Q: The target is an SMI1/KNR4 family protein from Streptomyces.

Target sequence: MTGEFERRHGYPSGTNVVRPANRDDRAAARTLAQVSLISADLVTFYDSVGDVTWADVGNGCFLGPASDALLWIQEYGLVAVTMDQTASGVVIGSNGGGLSYVASPDGAVYRTRTPSPDEPELDKVADDLRQFLRLLEQSLTRFAVDG

Starting minibinder: PSPEQISIASQIFGLKENRKIFREKIAEDEKKKGNKDAESGIEFYKLAIKLKNMLLIIKKKRLKALS

Predicted structure:
Amino acid sequence: MTGEFERRHGYPSGTNVVRPANRDDRAAARTLAQVSLISADLVTFYDSVGDVTWADVGNGCFLGPASDALLWIQEYGLVAVTMDQTASGVVIGSNGGGLSYVASPDGAVYRTRTPSPDEPELDKVADDLRQFLRLLEQSLTRFAVDG
Amino acid sequence: PSPEQISIASQIFGLKENRKIFREKIAEDEKKKGNKDAESGIEFYKLAIKLKNMLLIIKKKRLKALS
């Protein structure tokens, strides 16, 4: 799982990145907003931040830029985020265990319970993208303190 | 130095450079009078800086432990 992500996104094992968005990232964000229903916060996030990744701390985090989300949609489609399948979200990344993060149109962030992509069961992990990022920061804090 | 030490040192350098870029973008967007998208972008830049600061602490500790 992790090796396949690294090959697809060009990240070698042990790489960590938190980079600002460039103009190609911002163009991809606009394209994403045209081809899918996404929250305004997700558009603003992709306009602001390109990659947020770390492979070698805790379980890892792999949040690619908007173009990665577009590739996912092209390859695998959207992910149902309601039981009645009336709303669908965009895969925005994964952890190192292959569990995907899904951003709902209403702004909530979910995570798949298993690596299987076929109608995955989801857990809500954050009410919005800002809360999601704060939870990631809190997770890193444990490693910064405990060493 | 080992390949791991070189990689961690390179990551620390890049993290420090990217932090400056985020701070410059915050300063730039703070000049945009009450624009809602600029305000949301500033929040994401600040969260990115917090993530980078935690990664820097972790990487500096790891580099020291390897020396």

A: All structures and binding changes here are computed rather than measured, reflecting how a structure prediction model scores each variant's interface.

Q: The first step changes the binder by Phe22Ser/Lys50Arg. What happens?

A: Phe22, in helix 1, rests against target Val18, Arg19 and Pro20, while Lys50, in helix 2, only grazes target Glu137. The pair is predicted to weaken binding greatly. The variant cannot be placed reliably; losing the aromatic ring is a plausible cause, though the changes are not separated.

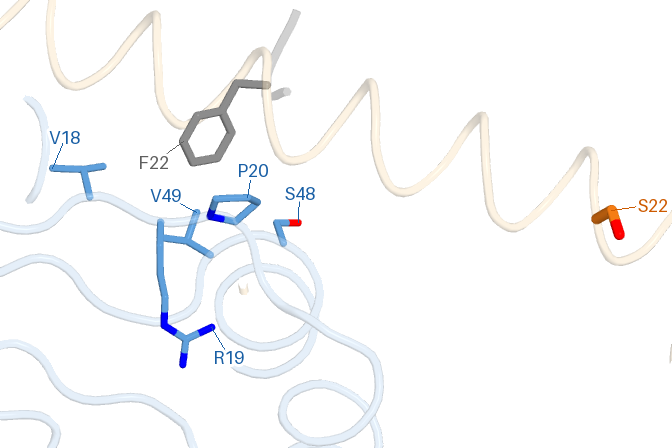
Phe22Ser, overlaid on the earlier design's pose near target Val18, Arg19 and Pro20, with the old side chain gray, the new one orange and target residues blue. Throughout, dashed lines are the polar contacts of just the one model drawn; the text goes by what most predictions agree on, which may be fewer bonds.

Q: What about Glu43Asn/Lys61Arg, both in helix 2?

A: Glu43 forms a salt bridge with target Arg130, and Lys61 hydrogen-bonds to the target backbone at Ala144 and Val145. Predicted binding is much weaker. Asn43 hardly reaches Arg130, while Arg61 keeps the Ala144 bond and meets target Gly147. The lost charge pair may matter, but either change could be responsible.

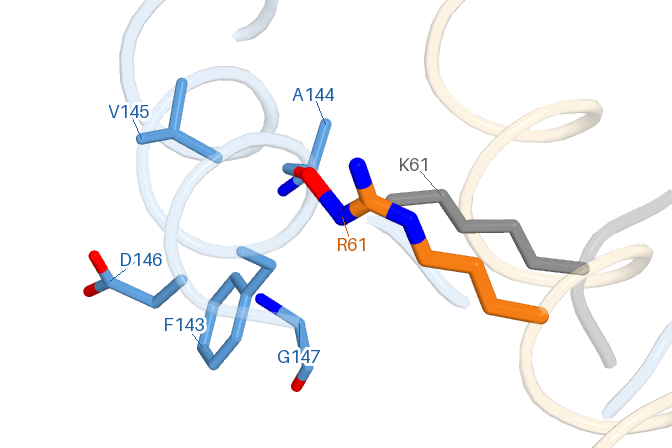
Lys61Arg beside target Ala144, Val145 and Gly147.

Q: How does Ala48Trp fare?

A: Ala48, in helix 2, lightly touches target Val18 and Val49. The predicted effect is strongly negative. No dependable binding arrangement emerges, perhaps because tryptophan is too bulky for this space.

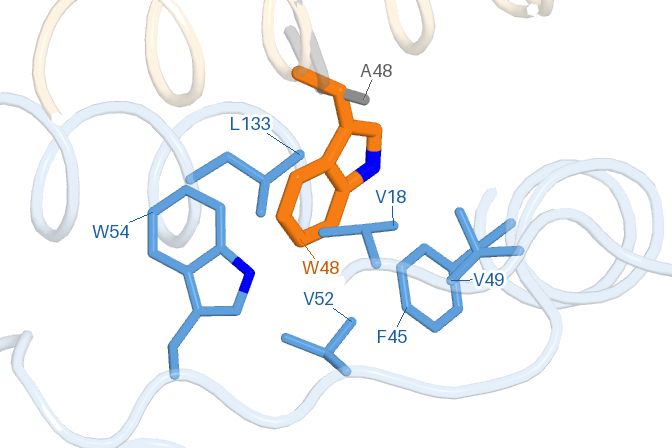
Ala48Trp among target Val18, Phe45, Val49 and Trp54.

Q: And Gly41Arg?

A: Gly41, in helix 2, skims target Thr44 and Ser48. The change is predicted to strengthen binding, and this variant becomes the template for further changes. Arg41 touches the same residues just as lightly, so contacts do not explain the gain. Replacing flexible glycine may steady the helix.

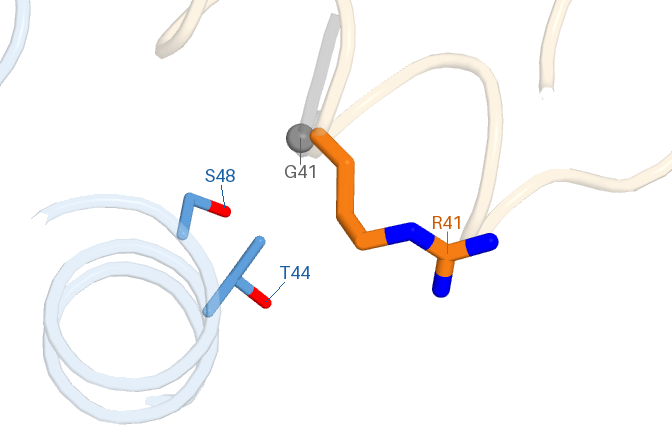
Gly41Arg near target Thr44 and Ser48.

Q: What does Phe22Leu/Lys61Ala do to that template?

A: Phe22 lies against target Val18, Arg19, Pro20 and Val49, and Lys61 bonds to the backbone of target Ala144. The variant is far inferior by the score. Leu22 retains only Pro20, and Ala61 has no lasting contact, suggesting a looser hold at both sites.

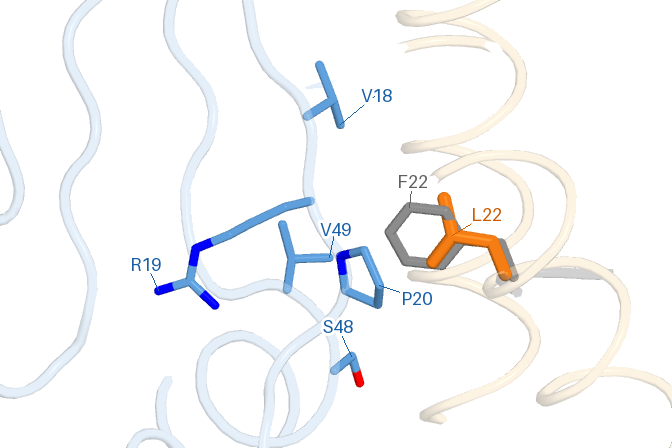
Phe22Leu facing target Val18, Arg19, Pro20 and Val49.

Q: What about Leu55Phe/Lys59Ile in helix 2?

A: Leu55 sits against target Trp54 and Leu140; Lys59 meets target Asn16 and forms a salt bridge with target Asp56. Together they are predicted to be very harmful changes. Phe55 keeps Trp54 but trades Leu140 for Asn16, and Ile59 finds no steady partner. The ring may fit this hydrophobic patch poorly, though its effect is not isolated.

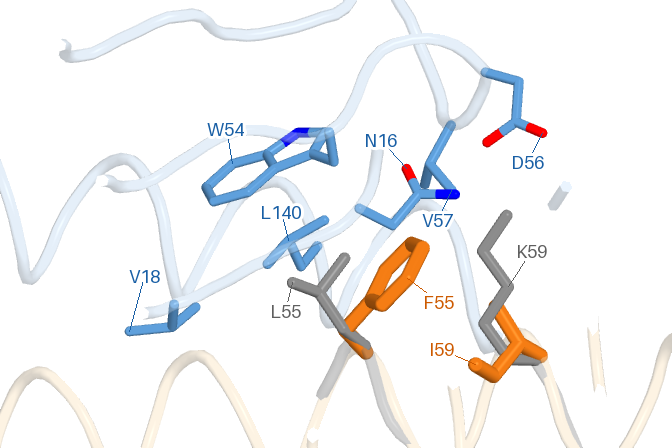
Leu55Phe/Lys59Ile near target Asn16, Trp54, Asp56 and Leu140.

Q: And Phe22Gln/Leu55Phe?

A: Phe22 covers the target patch around Val18 and Pro20, and Leu55 contacts target Trp54 and Leu140. Predicted binding is far weaker. The placement is too uncertain to read contacts from, but disturbing two hydrophobic sites at once could account for the loss.

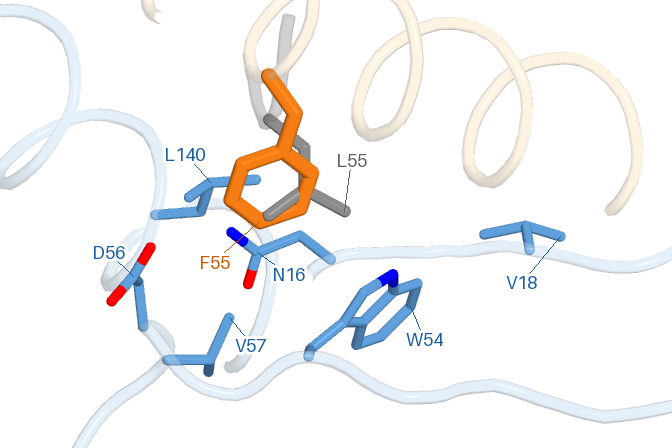
Leu55Phe with target Asn16, Trp54 and Leu140.

Q: What happens with Phe22Tyr alone?

A: This adds a hydroxyl to the ring contacting target Val18, Arg19, Pro20 and Val49. It is predicted to weaken binding sharply. Tyr22 keeps most of that packing and hydrogen-bonds to the Arg19 backbone, so the contacts offer no clear explanation. Burying the hydroxyl may cost more than its bond returns.

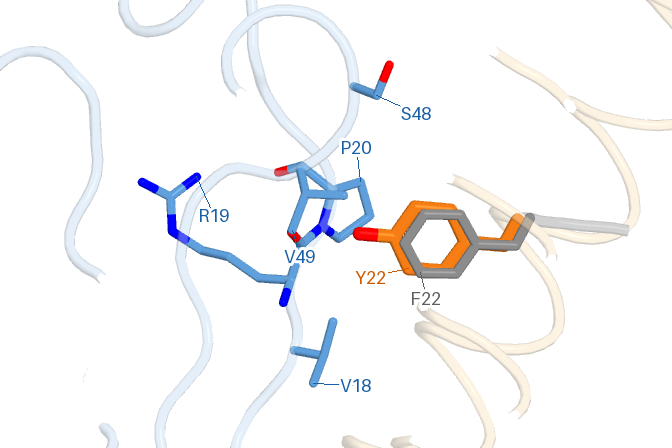
Phe22Tyr against target Val18, Arg19, Pro20 and Val49.

Q: How does Lys59Leu turn out?

A: Lys59 touches target Asn16 and pairs with target Asp56. The predicted effect is positive, and Leu59 joins Arg41 in the template. The salt bridge disappears and leucine only brushes Asn16, while binder Leu15, Asn18 and Met54 gain contacts with target Val17, Arg19 and Thr141, respectively. Binder Ile57 and Ile58 lose some packing. The binder may settle better overall, with that bridge apparently dispensable.

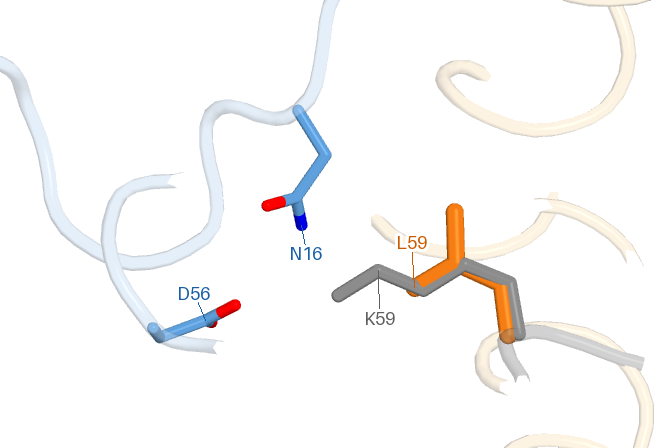
Lys59Leu beside target Asn16 and Asp56.

Q: What about Phe22Leu by itself?

A: Phe22 still spans target Val18, Arg19, Pro20 and Val49. This variant is far inferior by the score. Leu22 reaches only Pro20, suggesting that hydrophobicity alone is insufficient and the patch needs a broad, flat ring.

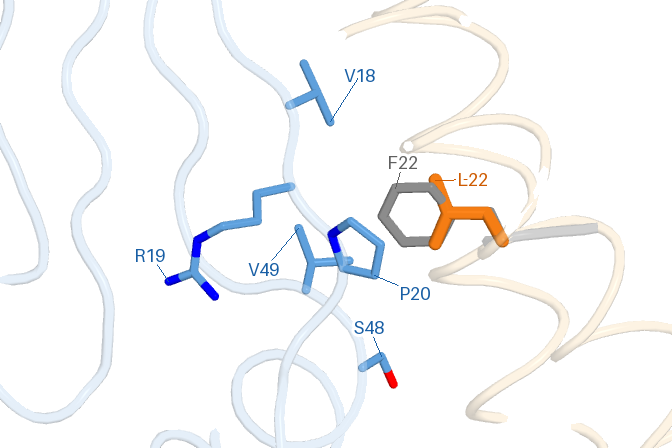
Phe22Leu near target Val18, Arg19, Pro20 and Val49.

Q: And Lys25Arg, in helix 1?

A: Lys25 lies near target Arg26, another positive charge. Predicted binding is about the same, and the template stays. Arg25 adds a hydrogen bond to the backbone of target Ala21, but the likely repulsion remains, which may limit any benefit.

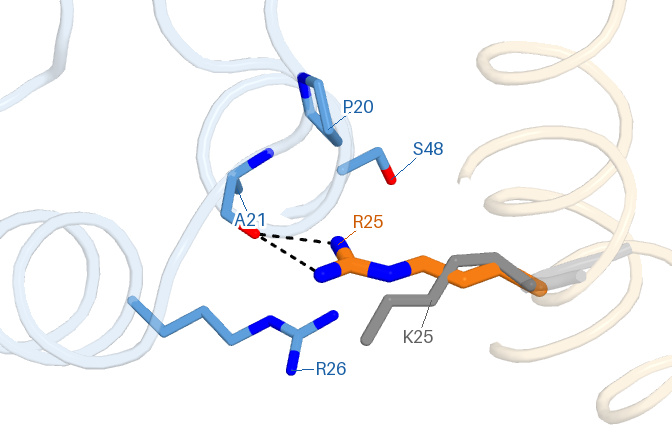
Lys25Arg beside target Ala21 and Arg26.

Q: What does Ser40Glu/Lys50Gly do in helix 2?

A: Ser40 lightly touches target Asp41, Thr44 and Arg130, and Lys50 grazes target Glu137. The pair is predicted to be harmless, without enough benefit to be kept. Glu40 approaches the like-charged Asp41, Gly50 stays marginal, and binder Leu47, Ile57 and Ile58 gain packing. These effects may cancel, or simply be small.

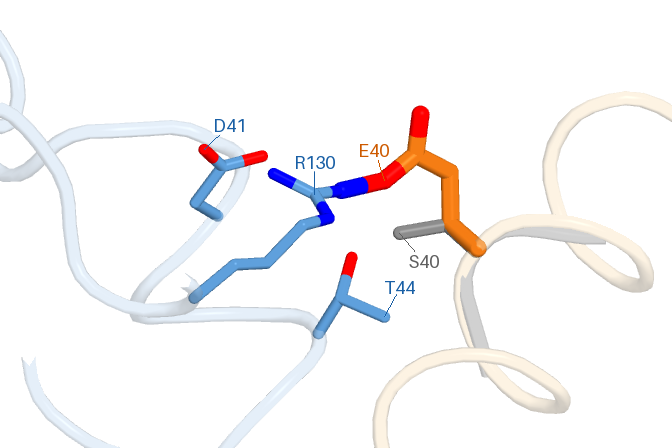
Ser40Glu near target Asp41, Thr44 and Arg130.

Q: How about Lys50Gly/Lys52Ile?

A: Lys50 has little contact with target Glu137, while Lys52, also in helix 2, leans on target Val18 and bonds to its backbone. The variant is superior by the score, so both changes enter the template. Ile52 contacts Val18 without the hydrogen bond, and Gly50 remains peripheral. Binder Asn18 gains packing with target Val18, and binder Leu47 with target Arg134. A nonpolar neighbor plausibly suits that valine, but neither change is assessed alone.

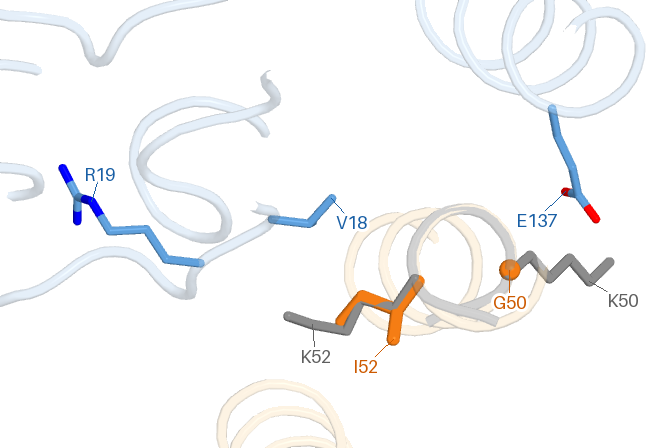
Lys50Gly/Lys52Ile with target Val18, Arg19 and Glu137.

Q: What happens with Leu47Trp?

A: Leu47, in helix 2, lies along target Arg130, Leu133 and Arg134. The predicted effect is roughly neutral, so leucine stays. Trp47 reaches target Phe45, Val52, Leu133 and Glu137 and bonds to the Leu133 backbone. Binder Phe22, Glu43 and Phe44 lose some contact, possibly offsetting those gains.

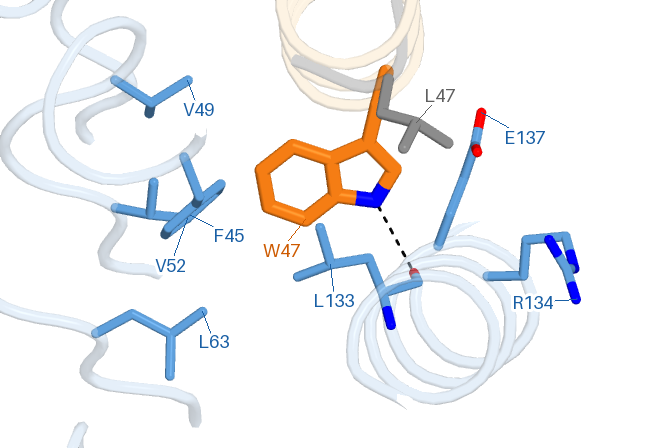
Leu47Trp among target Phe45, Val52, Leu133 and Glu137.

Q: And Tyr45Phe?

A: Binder Tyr45, in helix 2, rests on target Ser48. Predicted binding is essentially unchanged, and the template keeps tyrosine. Phenylalanine makes the same contact, suggesting that the hydroxyl adds little.

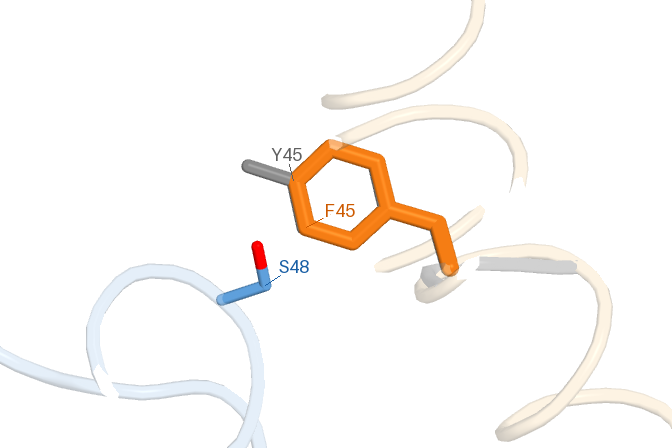
Tyr45Phe next to target Ser48.

Q: What about Ser40Asn/Met54Leu, both in helix 2?

A: In this template, Ser40 hydrogen-bonds to target Arg130, and Met54 contacts target Leu140 and Thr141. The pair is about level by the score and is not carried forward. Asn40 preserves the bond, and Leu54 keeps both contacts while adding target Glu137, so the replacements appear to do similar jobs.

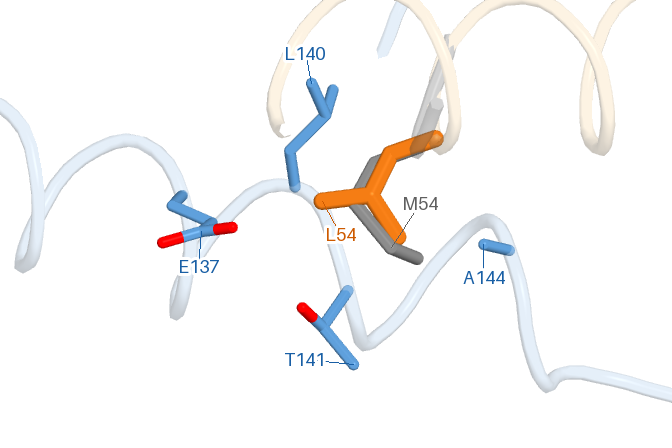
Met54Leu against target Glu137, Leu140 and Thr141.

Q: How does Lys25Ile/Ala48Phe fare?

A: Lys25 sits near the positive target Arg26, and Ala48 just reaches target Val18 and Val49. The pair is predicted to be very harmful. Ile25 has no stable contact, while Phe48 lodges among target Phe45, Val49, Trp54 and Leu133. Binder Leu15 and Asn18 lose contacts along the target strand. The added bulk may displace helix 1, consistent with Ala48Trp, though Lys25Ile could contribute.

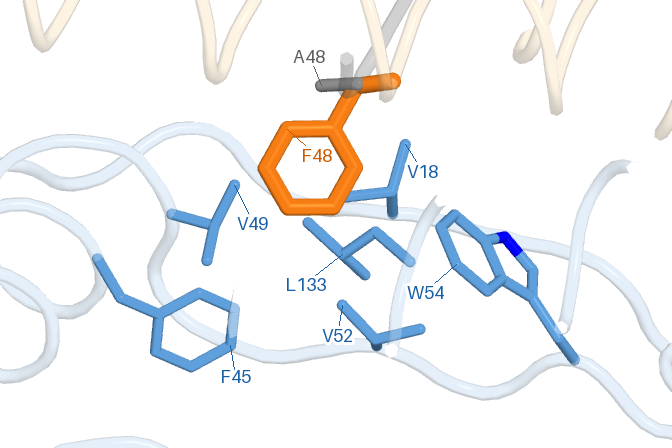
Ala48Phe among target Phe45, Val49, Trp54 and Leu133.

Q: And Tyr45Ala?

A: This removes the ring resting on target Ser48. The change is predicted to be harmless but no real help, leaving the template as it is. Ala45 scarcely reaches Ser48, while binder Ser40 gains contact with target Thr44, and binder Arg41 with target Asp47 and Ser48. These neighbors may compensate.

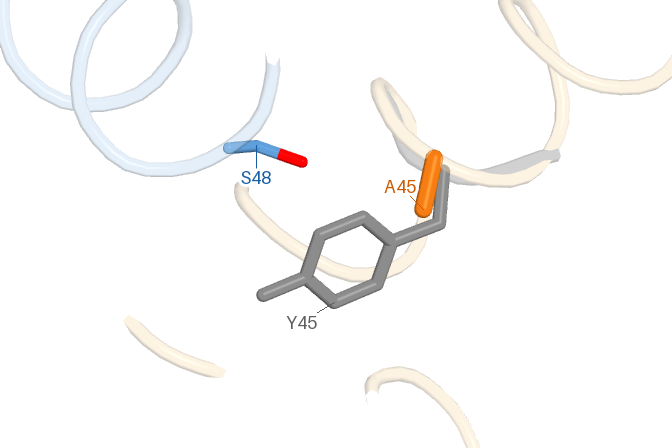
Tyr45Ala next to target Ser48.

Q: Which design comes out best overall?

A: The template carrying Gly41Arg/Lys50Gly/Lys52Ile/Lys59Leu. Its predicted binding is much stronger than that of the starting design, and its interface is modelled with confidence.

Final sequence: PSPEQISIASQIFGLKENRKIFREKIAEDEKKKGNKDAESRIEFYKLAIGLINMLLIILKKRLKALS

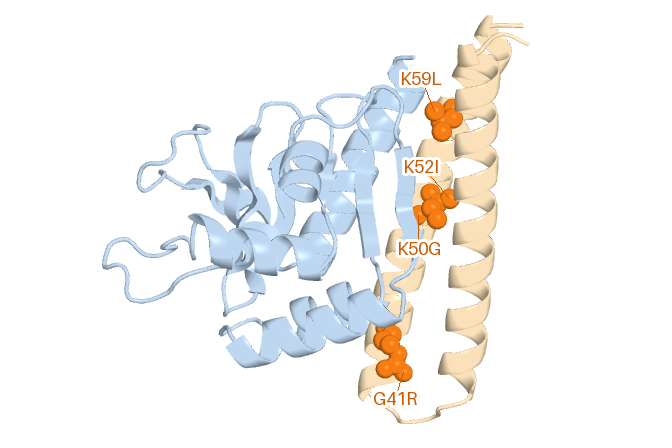
The whole final complex, with the target pale blue, the binder pale orange and side chains that differ from the start as orange spheres.

Q: What does this target want from a binder?

A: The predictions favor a largely hydrophobic face across two helices. On helix 1, the clearest preference is Phe22 against target Val18, Arg19, Pro20 and Val49, where even leucine or tyrosine is a poor substitute. On helix 2, binder Phe44, Leu47, Leu51, Met54, Leu55 and Ile58 line the target surface that includes Phe45, Trp54, Leu133, Leu140 and Phe143. The case for binder positions 44, 51 and 58 rests on modelled contacts alone.

Around that face, the favored design has Arg41 and Leu59, plus Ile52 together with Gly50. It also pairs binder Glu43 with target Arg130, binder Arg62 with target Asp56, and binder Lys61 with the backbone of target Ala144. Binder positions 40, 45, 47 and 54 tolerate the alternatives tried.

The predictions argue against replacing Phe22 or putting a bulky ring at binder position 48. Less certainly, since the evidence comes from paired changes, they also disfavor phenylalanine at 55 and the replacement of Glu43 or Lys61. They favor side chains that fit the available space and preserve their neighbors' packing over those that merely add contacts.